# Substitutions in a minibinder against a DUF29 domain-containing protein

A single tryptophan sits among the helical residues of this site on a DUF29 domain-containing protein, with aliphatic side chains, charged groups and stretches of loop around it. A script introduced substitutions into a 94-residue minibinder, each step building on the best design so far, called the incumbent. All structures, and the effect of every change on binding, were computed rather than measured.

Target sequence: MSKLTTPPDRFAQGWLDQLDGRTGIAQTMRERWQALTDDLGGASRLSYQQRSLVSRVLWLEHHLIEQERALAAGGDFDSGKWVQSCNALSGIFSKLGLDRQARDVSLADLINRAKP

Starting binder: SSITYERVTVNIKDKKGKTKPFIMFLRTEVDDDGKERYFLIASNLSKKDLEHIYDILKKNFPDTYINATKNGVIMLRLKSLKEVIKVIEVLENQ

Modelled complex:
């Protein structure tokens, strides 16, 4: 019955449905859901397990952003949790077969990307 | 908005002249207005490596937001891909 105003501190299946739809974070999560499911060929093509994994990706990304913002603001930063979250994301992207899995890039790749 | 993650191996010479590879993550955030924000992050650094890398960065980029933690993390917040490239170049040209 009660709606969440932010993603929960611990992952729980269905957390996206518990967000108050009027909040900016809920709108952001809806946009990211759409982008990620589009990369997977559209939400209607996803199994329950794939939708569950997408939900977990969104939760992990939110908490990574919050941890990195805390670090930038001089707050406490749990590097072990951060590394674990990055590894979890990489594993989920691999299971989903996504373009978004972490790729090795070289300095030359970055230089070429920056050319006008 | 979008978020991407990429691994960059940065080869940094220590004070004794030995080059060591460091794996860093480049996190790129693009908001709905198309504004880009970049984070270059290294973790699991020893105390010695953390201090060495931090000293190089602070000397060469004194106005750049750079945070280092006792947990062995250095994070830079950068506003352009050109800044990312410059940071990596400085680190590799020690």
């Amino acid at each position: 019955m009660s709606k969440l105003t932010t993603p929960p501190d611990r992952f729980a299946q269905g957390w996206l449905d518990q967000l108050d739809g009027r909040t900016g974070i809920a709108q952001t999560m809806r946009e990211r859901w759409q982008a990620l499911t589009d990369d997977l060929g559209g939400a209607s093509r996803l199994s329950y397990q794939q939708r569950s994994l997408v939900s977990r990706v969104l939760w992990l990304e939110h908490h990574l952003i919050e941890q990195e913002r805390a670090l930038a603001a001089g707050g406490d930063f749990d590097s072990g949790k951060w590394v674990q979250s990055c590894n979890a994301l990489s594993g989920i992207f691999s299971k989903l077969g996504l373009d978004r899995q972490a790729r090795d890039v070289s300095l030359a790749d970055l230089i070429n990307r920056a050319k006008p | 908005s979008s978020i991407t993650y990429e691994r960059v191996t940065v080869n940094i010479k220590d004070k004794k002249g030995k080059t060591k590879p460091f794996i860093m993550f480049l996190r790129t955030e693009v908001d709905d207005d198309g504004k880009e924000r970049y984070f270059l992050i290294a973790s699991n650094l020893s105390k010695k490596d953390l201090e060495h890398i931090y000293d190089i960065l602070k000397k060469n980029f004194p106005d750049t937001y750079i945070n280092a933690t006792k947990n062995g993390v250095i994070m830079l917040r950068l506003k352009s891909l050109k800044e990312v490239i410059k940071v990596i170049e400085v680190l590799e040209n020690q």

The starting binder could not be placed on the target with confidence.

## 1. Y5R+F25W

The prediction for Y5R+F25W was that binding went sharply up. The binder now had a defined position. Arg5, in its first strand, formed salt bridges with target Glu61 and Glu68, lay against Leu64 and made a backbone hydrogen bond with Ala102. Trp25, in its second strand, rested on target Trp82 and Cys86. A long cationic side chain plausibly suited the acidic helix, and a broad indole the nonpolar patch, though their contributions could not be separated. This variant became the incumbent.

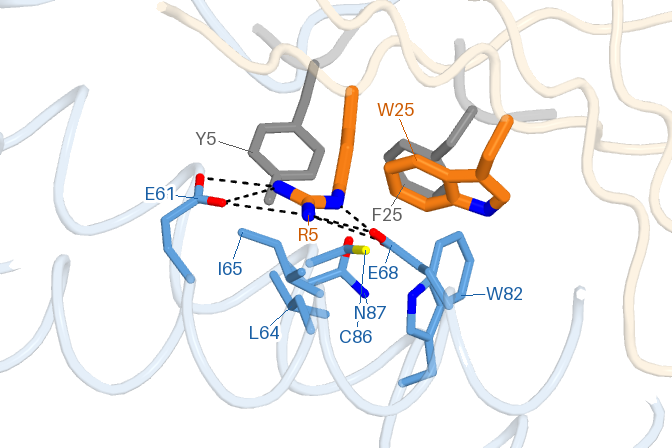
Y5R+F25W near target Glu61, Leu64, Glu68, Trp82 and Cys86, with old side chains in gray, new ones in orange and target residues in blue. Dashes in these pictures mark polar contacts in a single prediction; the text counts only contacts that most of the models share.

## 2. R7Q+E89Q

The binder was altered by R7Q+E89Q, and its modelled grip tightened. In the first strand, Gln7 kept the backbone hydrogen bonds to target Arg103 and Val105 but gave up the arginine's packing and salt bridge with Asp104. Binder position 89, in the second helix, only grazed target Leu107 and Ile111 before and after. These contacts did not explain the gain. Both substitutions were carried forward.

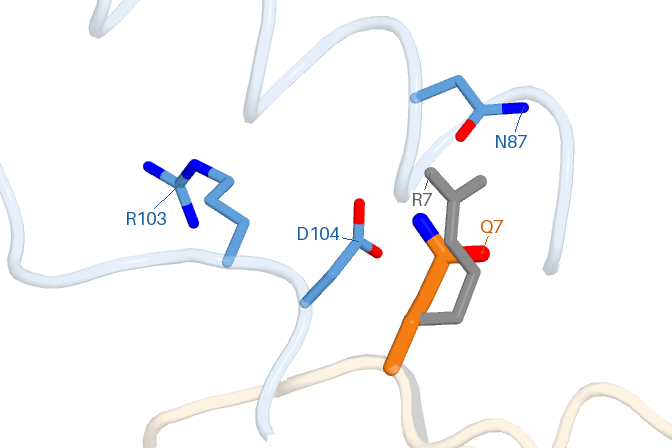
R7Q beside target Asn87, Arg103 and Asp104.

## 3. R5D+E6Q

Predicted affinity for the R5D+E6Q variant fell steeply, and the binder could no longer be reliably positioned. In the incumbent, Arg5 paired with target Glu61 and Glu68, while Glu6 paired with target Arg113 and touched Val105. Aspartate would put a negative charge near the glutamates, and neutral glutamine cannot form a salt bridge. Either change could have been responsible, and neither was kept.

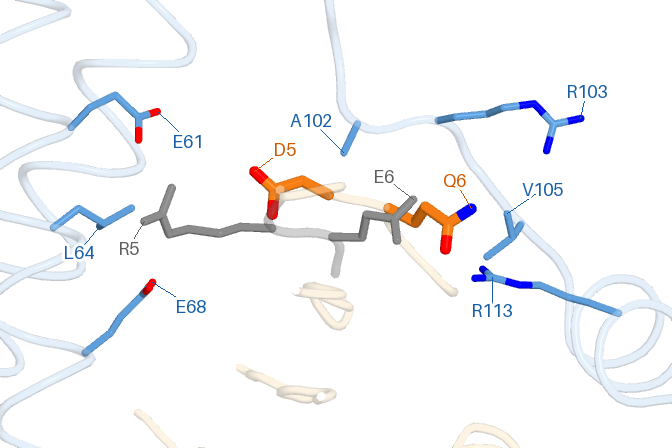
R5D+E6Q with target Glu61, Leu64, Glu68, Val105 and Arg113.

## 4. Q7K+V8L

Q7K+V8L pushed predicted binding downward. Binder Lys7 held the backbone hydrogen bond to target Val105 but lost the one to Arg103. Binder Leu8 sat more firmly on Val105, where valine had only brushed Val105 and Leu110. The closer packing brought no net benefit, perhaps because a positive charge had returned to position 7. The incumbent stayed.

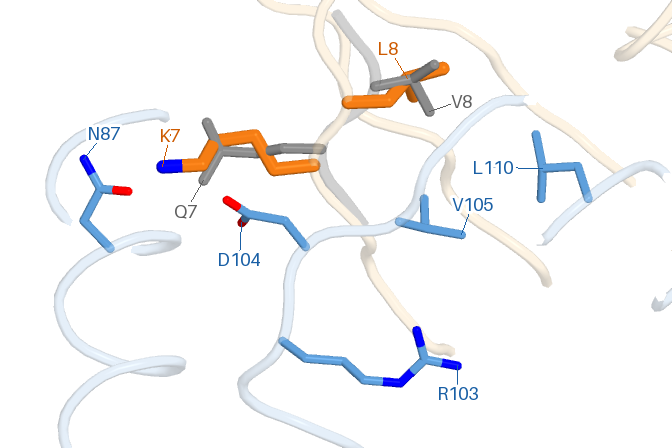
Q7K+V8L alongside target Arg103, Asp104, Val105 and Leu110.

## 5. V8A+L81I

For V8A+L81I, computed binding was essentially flat. Binder Ala8 retained only a faint contact with target Val105. In the binder's second helix, Leu81 had lain against target Leu110, Arg113 and Ala114, whereas Ile81 reached Ala114 alone. Binder Leu26 also left Leu110. This edge of the interface apparently tolerated looser packing, but the pair was not adopted.

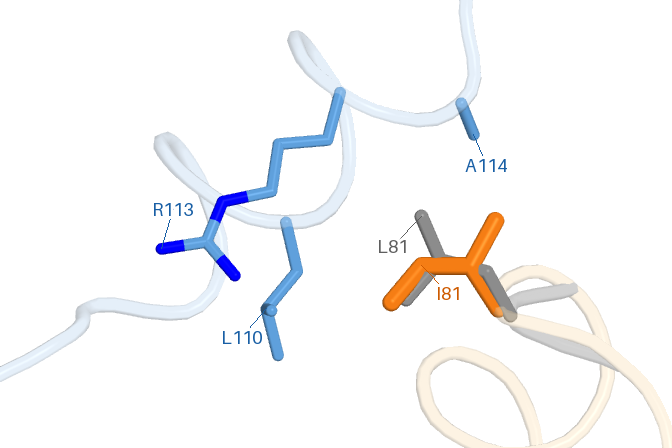
L81I next to target Leu110, Arg113 and Ala114.

## 6. I41V+N71D

With I41V+N71D, the binder's predicted hold loosened greatly. Val41, in its third strand, still met target Trp82 but no longer Leu71. In a binder loop, Asp71 hydrogen-bonded to target Ser79, replacing the asparagine's light touch on Phe77. Contacts appeared elsewhere, including a salt bridge from binder Glu29 to target Arg69. However, binder Trp25 came away from target Trp82 and Cys86, and binder Arg5 from target Leu64. Those nonpolar losses probably outweighed the additions, and the variant was dropped.

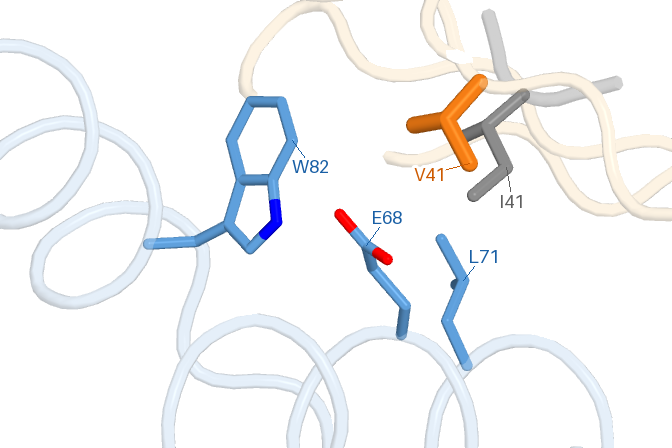
I41V with target Glu68, Leu71 and Trp82.

## 7. R5Q+Q7I

Predicted affinity dropped a long way for R5Q+Q7I, leaving no dependable binding arrangement. Glutamine at binder position 5 lacked the charge that had paired with target Glu61 and Glu68. Binder Gln7 had bonded to target Arg103 and Val105 through its backbone, which isoleucine could in principle also do. The missing charge was thus the likelier cause, though it was not tested alone. The incumbent was retained.

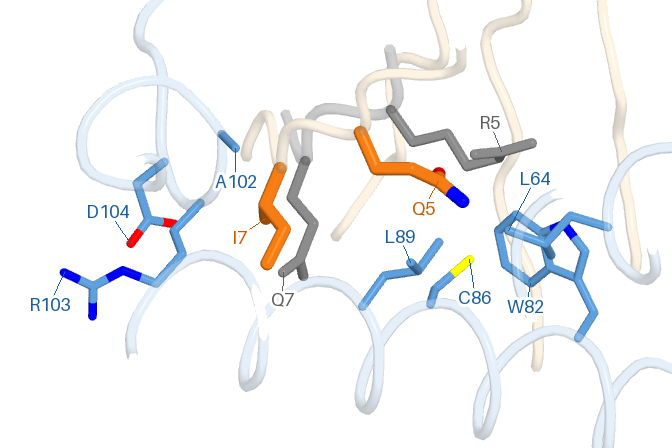
R5Q+Q7I among target Leu64, Trp82, Ala102, Arg103 and Asp104.

## 8. S43G+I85T

S43G+I85T moved expected binding upward. Binder Gly43, in a loop, kept the serine's glancing contacts with target Ser79 and Val83 and added one with Trp82. Thr85, in the binder's second helix, met target Leu107, Leu110 and Ile111, as isoleucine had.

The larger changes lay nearby. Binder Thr9 gained a hydrogen bond to target Asp104, and the backbone of binder Asn44 gained one to target Ser79. Binder Ile41 traded target Leu71 for Glu68, and binder Gln7 lost its backbone bond to target Arg103. The smaller residues may have let the binder settle differently. This variant became the incumbent.

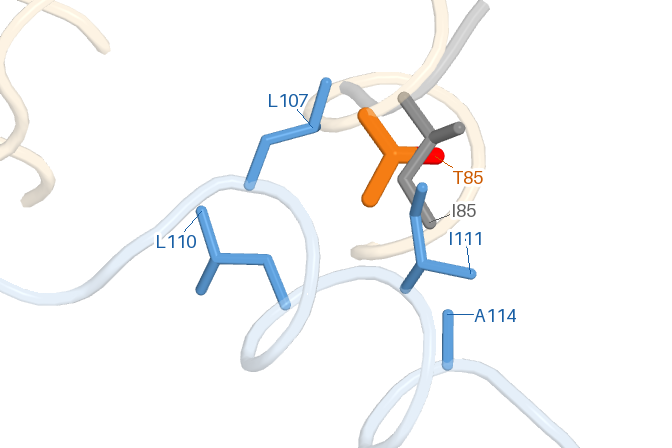
I85T facing target Leu107, Leu110, Ile111 and Ala114.

## 9. Q7K+N67R

The forecast for Q7K+N67R was weaker binding. Binder Lys7 kept the glutamine's contacts and added a salt bridge with target Asp104. In the binder's fourth strand, Arg67 retained a hydrogen bond to the backbone of target Leu71 and leaned on that residue, but lost the asparagine's bond to Gly75. Binder Asn44 and Tyr65 also lost bonds to target Gly80 and Leu71, respectively. The disturbed network may have cost more than the salt bridge supplied, and both substitutions were discarded.

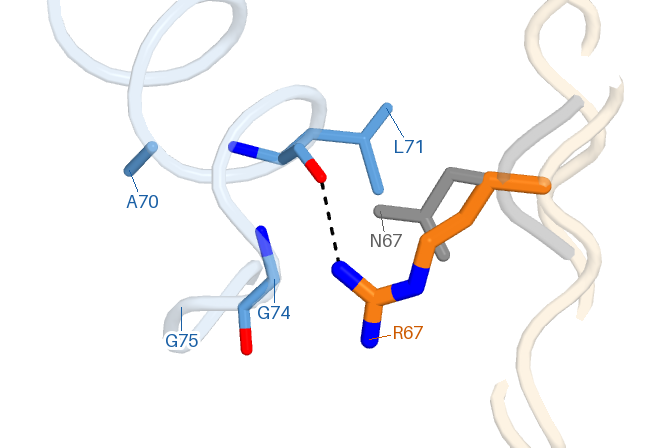
N67R near target Leu71, Gly74 and Gly75.

## 10. N44V+Y65D

Two binder loops were altered by N44V+Y65D, and the computed grip slackened. Val44 still touched target Val83 but lacked the asparagine's hydrogen bonds with Ser79 and Gly80. Tyr65 had covered target Ala72 and bonded to the backbone of Leu71, Ala72 and Gly74, whereas Asp65 made no lasting contact. Binder Asn67 also released target Gly74 and Gly75. The exposed backbone around this helix end seemed to need hydrogen-bond donors that could reach it. The incumbent stood.

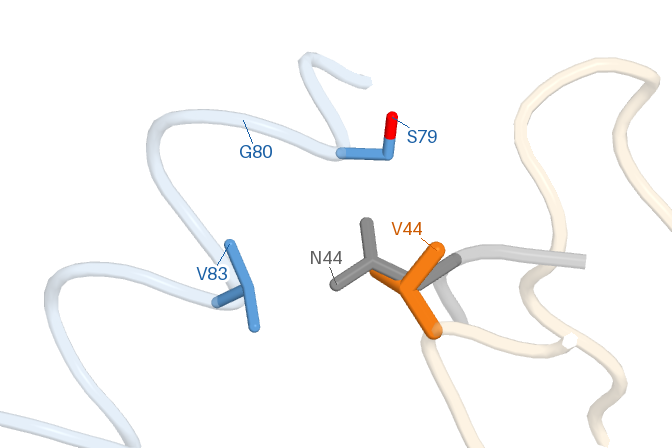
N44V beside target Ser79, Gly80 and Val83.

## 11. I3Y+R5T

Predicted affinity for the I3Y+R5T variant declined sharply, and the binder shifted on the target. Its Tyr3 kept the isoleucine's contact with target Ile65 and added Arg32. Its Thr5 made a backbone hydrogen bond to target Arg103 but lost the Leu64 packing and the Glu68 salt bridge. Hydrogen bonds from binder Thr9 and Asn44 also disappeared. Threonine was probably too short and too neutral to replace arginine, although the bulkier Tyr3 may have contributed. Neither was kept.

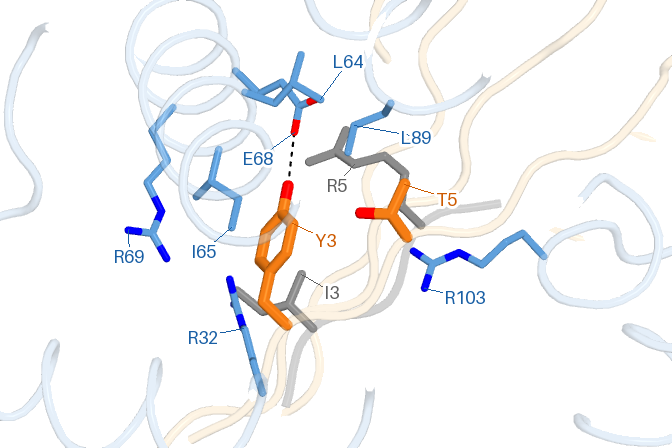
I3Y+R5T with target Arg32, Leu64, Ile65, Glu68 and Arg103.

## 12. R5L+I88L

R5L+I88L drove modelled binding far downward. Binder Leu5 only skimmed target Leu64 and Glu68, with no salt bridge. In the second helix, binder Leu88 met target Leu107 as isoleucine had, and binder Gln89 gained contact with target Ile111. Binder Thr9 and Asn44 again lost hydrogen bonds. With position 88 little changed, the result suggested that a nonpolar side chain could not stand in for Arg5. The pair was set aside.

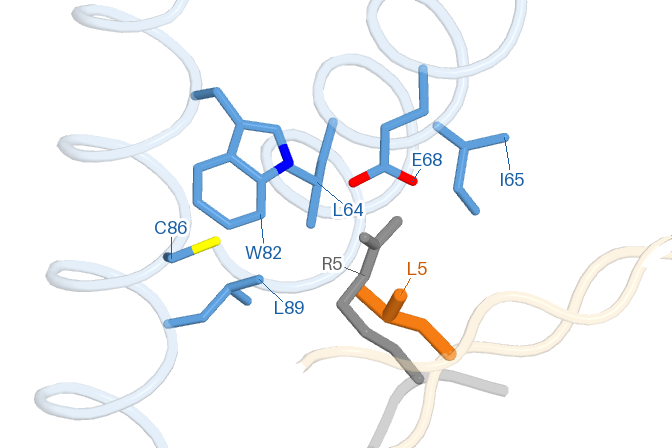
R5L among target Leu64, Ile65, Glu68 and Trp82.

## 13. M75Q+R77P

The prediction for M75Q+R77P was that binding stayed about level. In the binder's fifth strand, Met75 had spanned target Glu68, Leu71 and Ala72, while Gln75 touched only Glu68 and hydrogen-bonded to its backbone. Binder Pro77 lost the arginine's bond to the backbone of target Ala72. Binder Ile3 and Arg5 gained contacts as Glu6 and Asn44 lost some, so the changes may have cancelled. The incumbent remained.

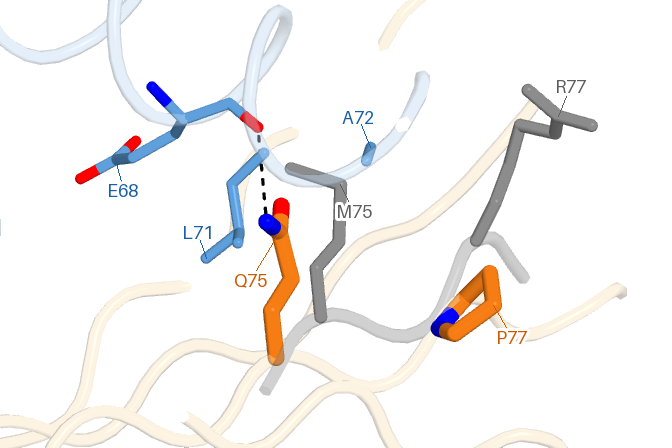
M75Q+R77P facing target Glu68, Leu71 and Ala72.

## 14. R5K+I88V

Under R5K+I88V, the binder's expected hold weakened. Its Lys5 preserved the salt bridge with target Glu68 but not the packing against Leu64. Its Val88 still met target Leu107, though its Thr85 lost Leu107 and Leu110. The decline was milder than for the other replacements of Arg5, suggesting that positive charge supplied part of what the position needed. The variant was not taken forward.

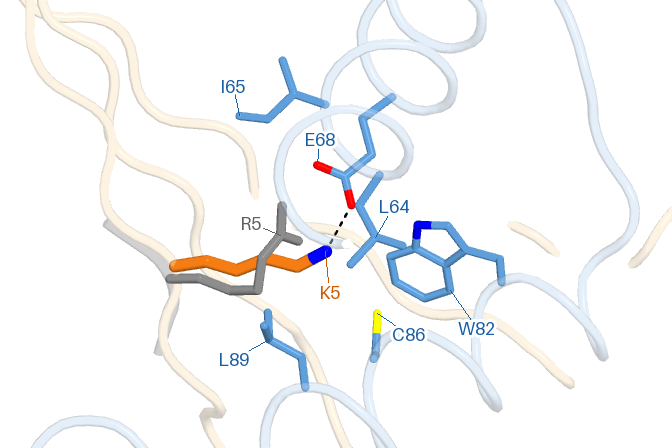
R5K near target Leu64, Ile65, Glu68 and Trp82.

## 15. N71S+V73Y

Predicted affinity plunged for N71S+V73Y, and no trustworthy placement remained. Binder Asn71 had hydrogen-bonded to target Asp76 and the backbone of Phe77. Val73, in the binder's fifth strand, had nestled against target Leu71, Phe77 and Ser79. Serine may have been too short for those bonds, or tyrosine too large for that space. Both substitutions were rejected.

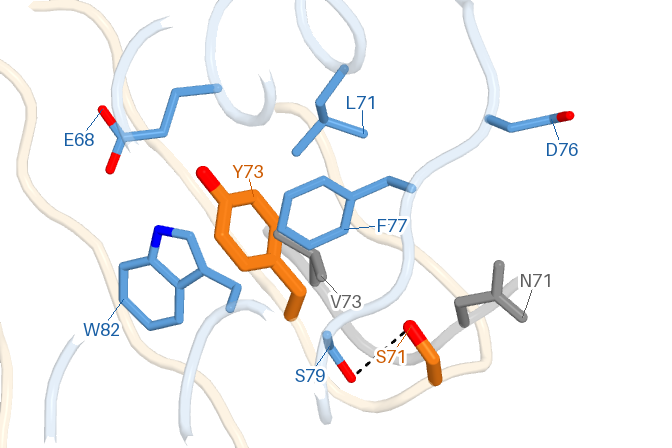
N71S+V73Y with target Leu71, Asp76, Phe77 and Ser79.

## 16. V73A+E92D

V73A+E92D left computed binding roughly where it was. Binder Ala73 still reached target Leu71 and Phe77, though not Ser79, and binder position 92 had only marginal contact with target Leu107 as either acid. Binder Asn44 exchanged its hydrogen bond to target Gly80 for packing, and binder Asn67 gained contact with target Leu71. Position 73 appeared to accept a smaller side chain, but the incumbent was unchanged.

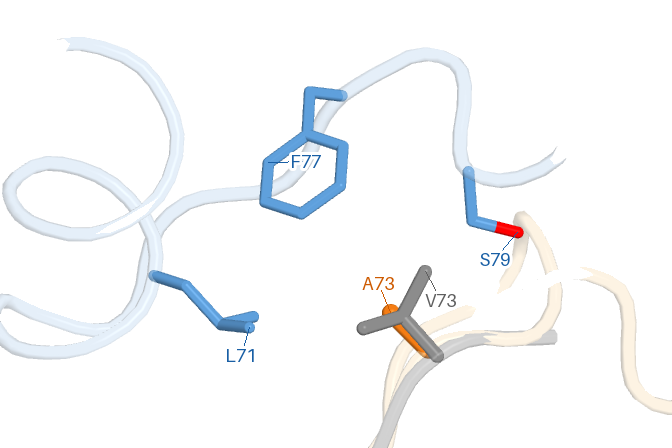
V73A beside target Leu71, Phe77 and Ser79.

## The resulting design

The best design came from step 8 and carried Y5R, R7Q, F25W, S43G, I85T and E89Q. Its interface was modelled with confidence, and its predicted binding was far better than that of the start.

Final binder: SSITREQVTVNIKDKKGKTKPFIMWLRTEVDDDGKERYFLIAGNLSKKDLEHIYDILKKNFPDTYINATKNGVIMLRLKSLKEVTKVIQVLENQ

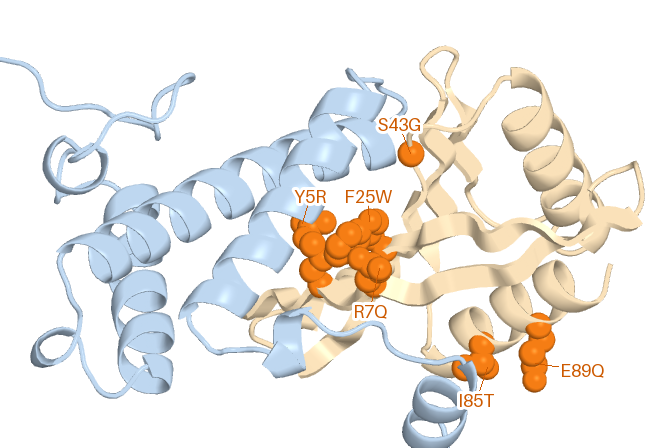
The whole final complex, with the target in pale blue, the binder in pale orange and side chains that differ from the start as orange spheres.

## What the predictions favored

Because substitutions came in pairs, these preferences were inferences. The clearest was for arginine at binder position 5, offering charge to target Glu68 and a long chain to Leu64. Every variant that replaced it fared worse. The favored designs also placed Trp25 and Ile41 against target Trp82, and paired binder Glu6 with target Arg113.

Around the target stretch from Leu71 to Gly80, the predictions favored hydrogen-bonding side chains (binder Asn44, Tyr65, Asn67 and Asn71), with a small nonpolar residue at position 73. Binder residues 7 to 9 ran along target Asp104 and Val105, where Gln7 was preferred. Binder Thr85 and Ile88 met the nonpolar helix face at target Leu107, while positions 75, 77, 81 and 92 seemed more forgiving.

The changes to avoid were acidic or neutral residues at binder position 5, probably a bulky ring at 73 or a positive charge at 7, and anything that pulled Trp25 away from target Trp82. An extra salt bridge did not by itself signal stronger predicted binding.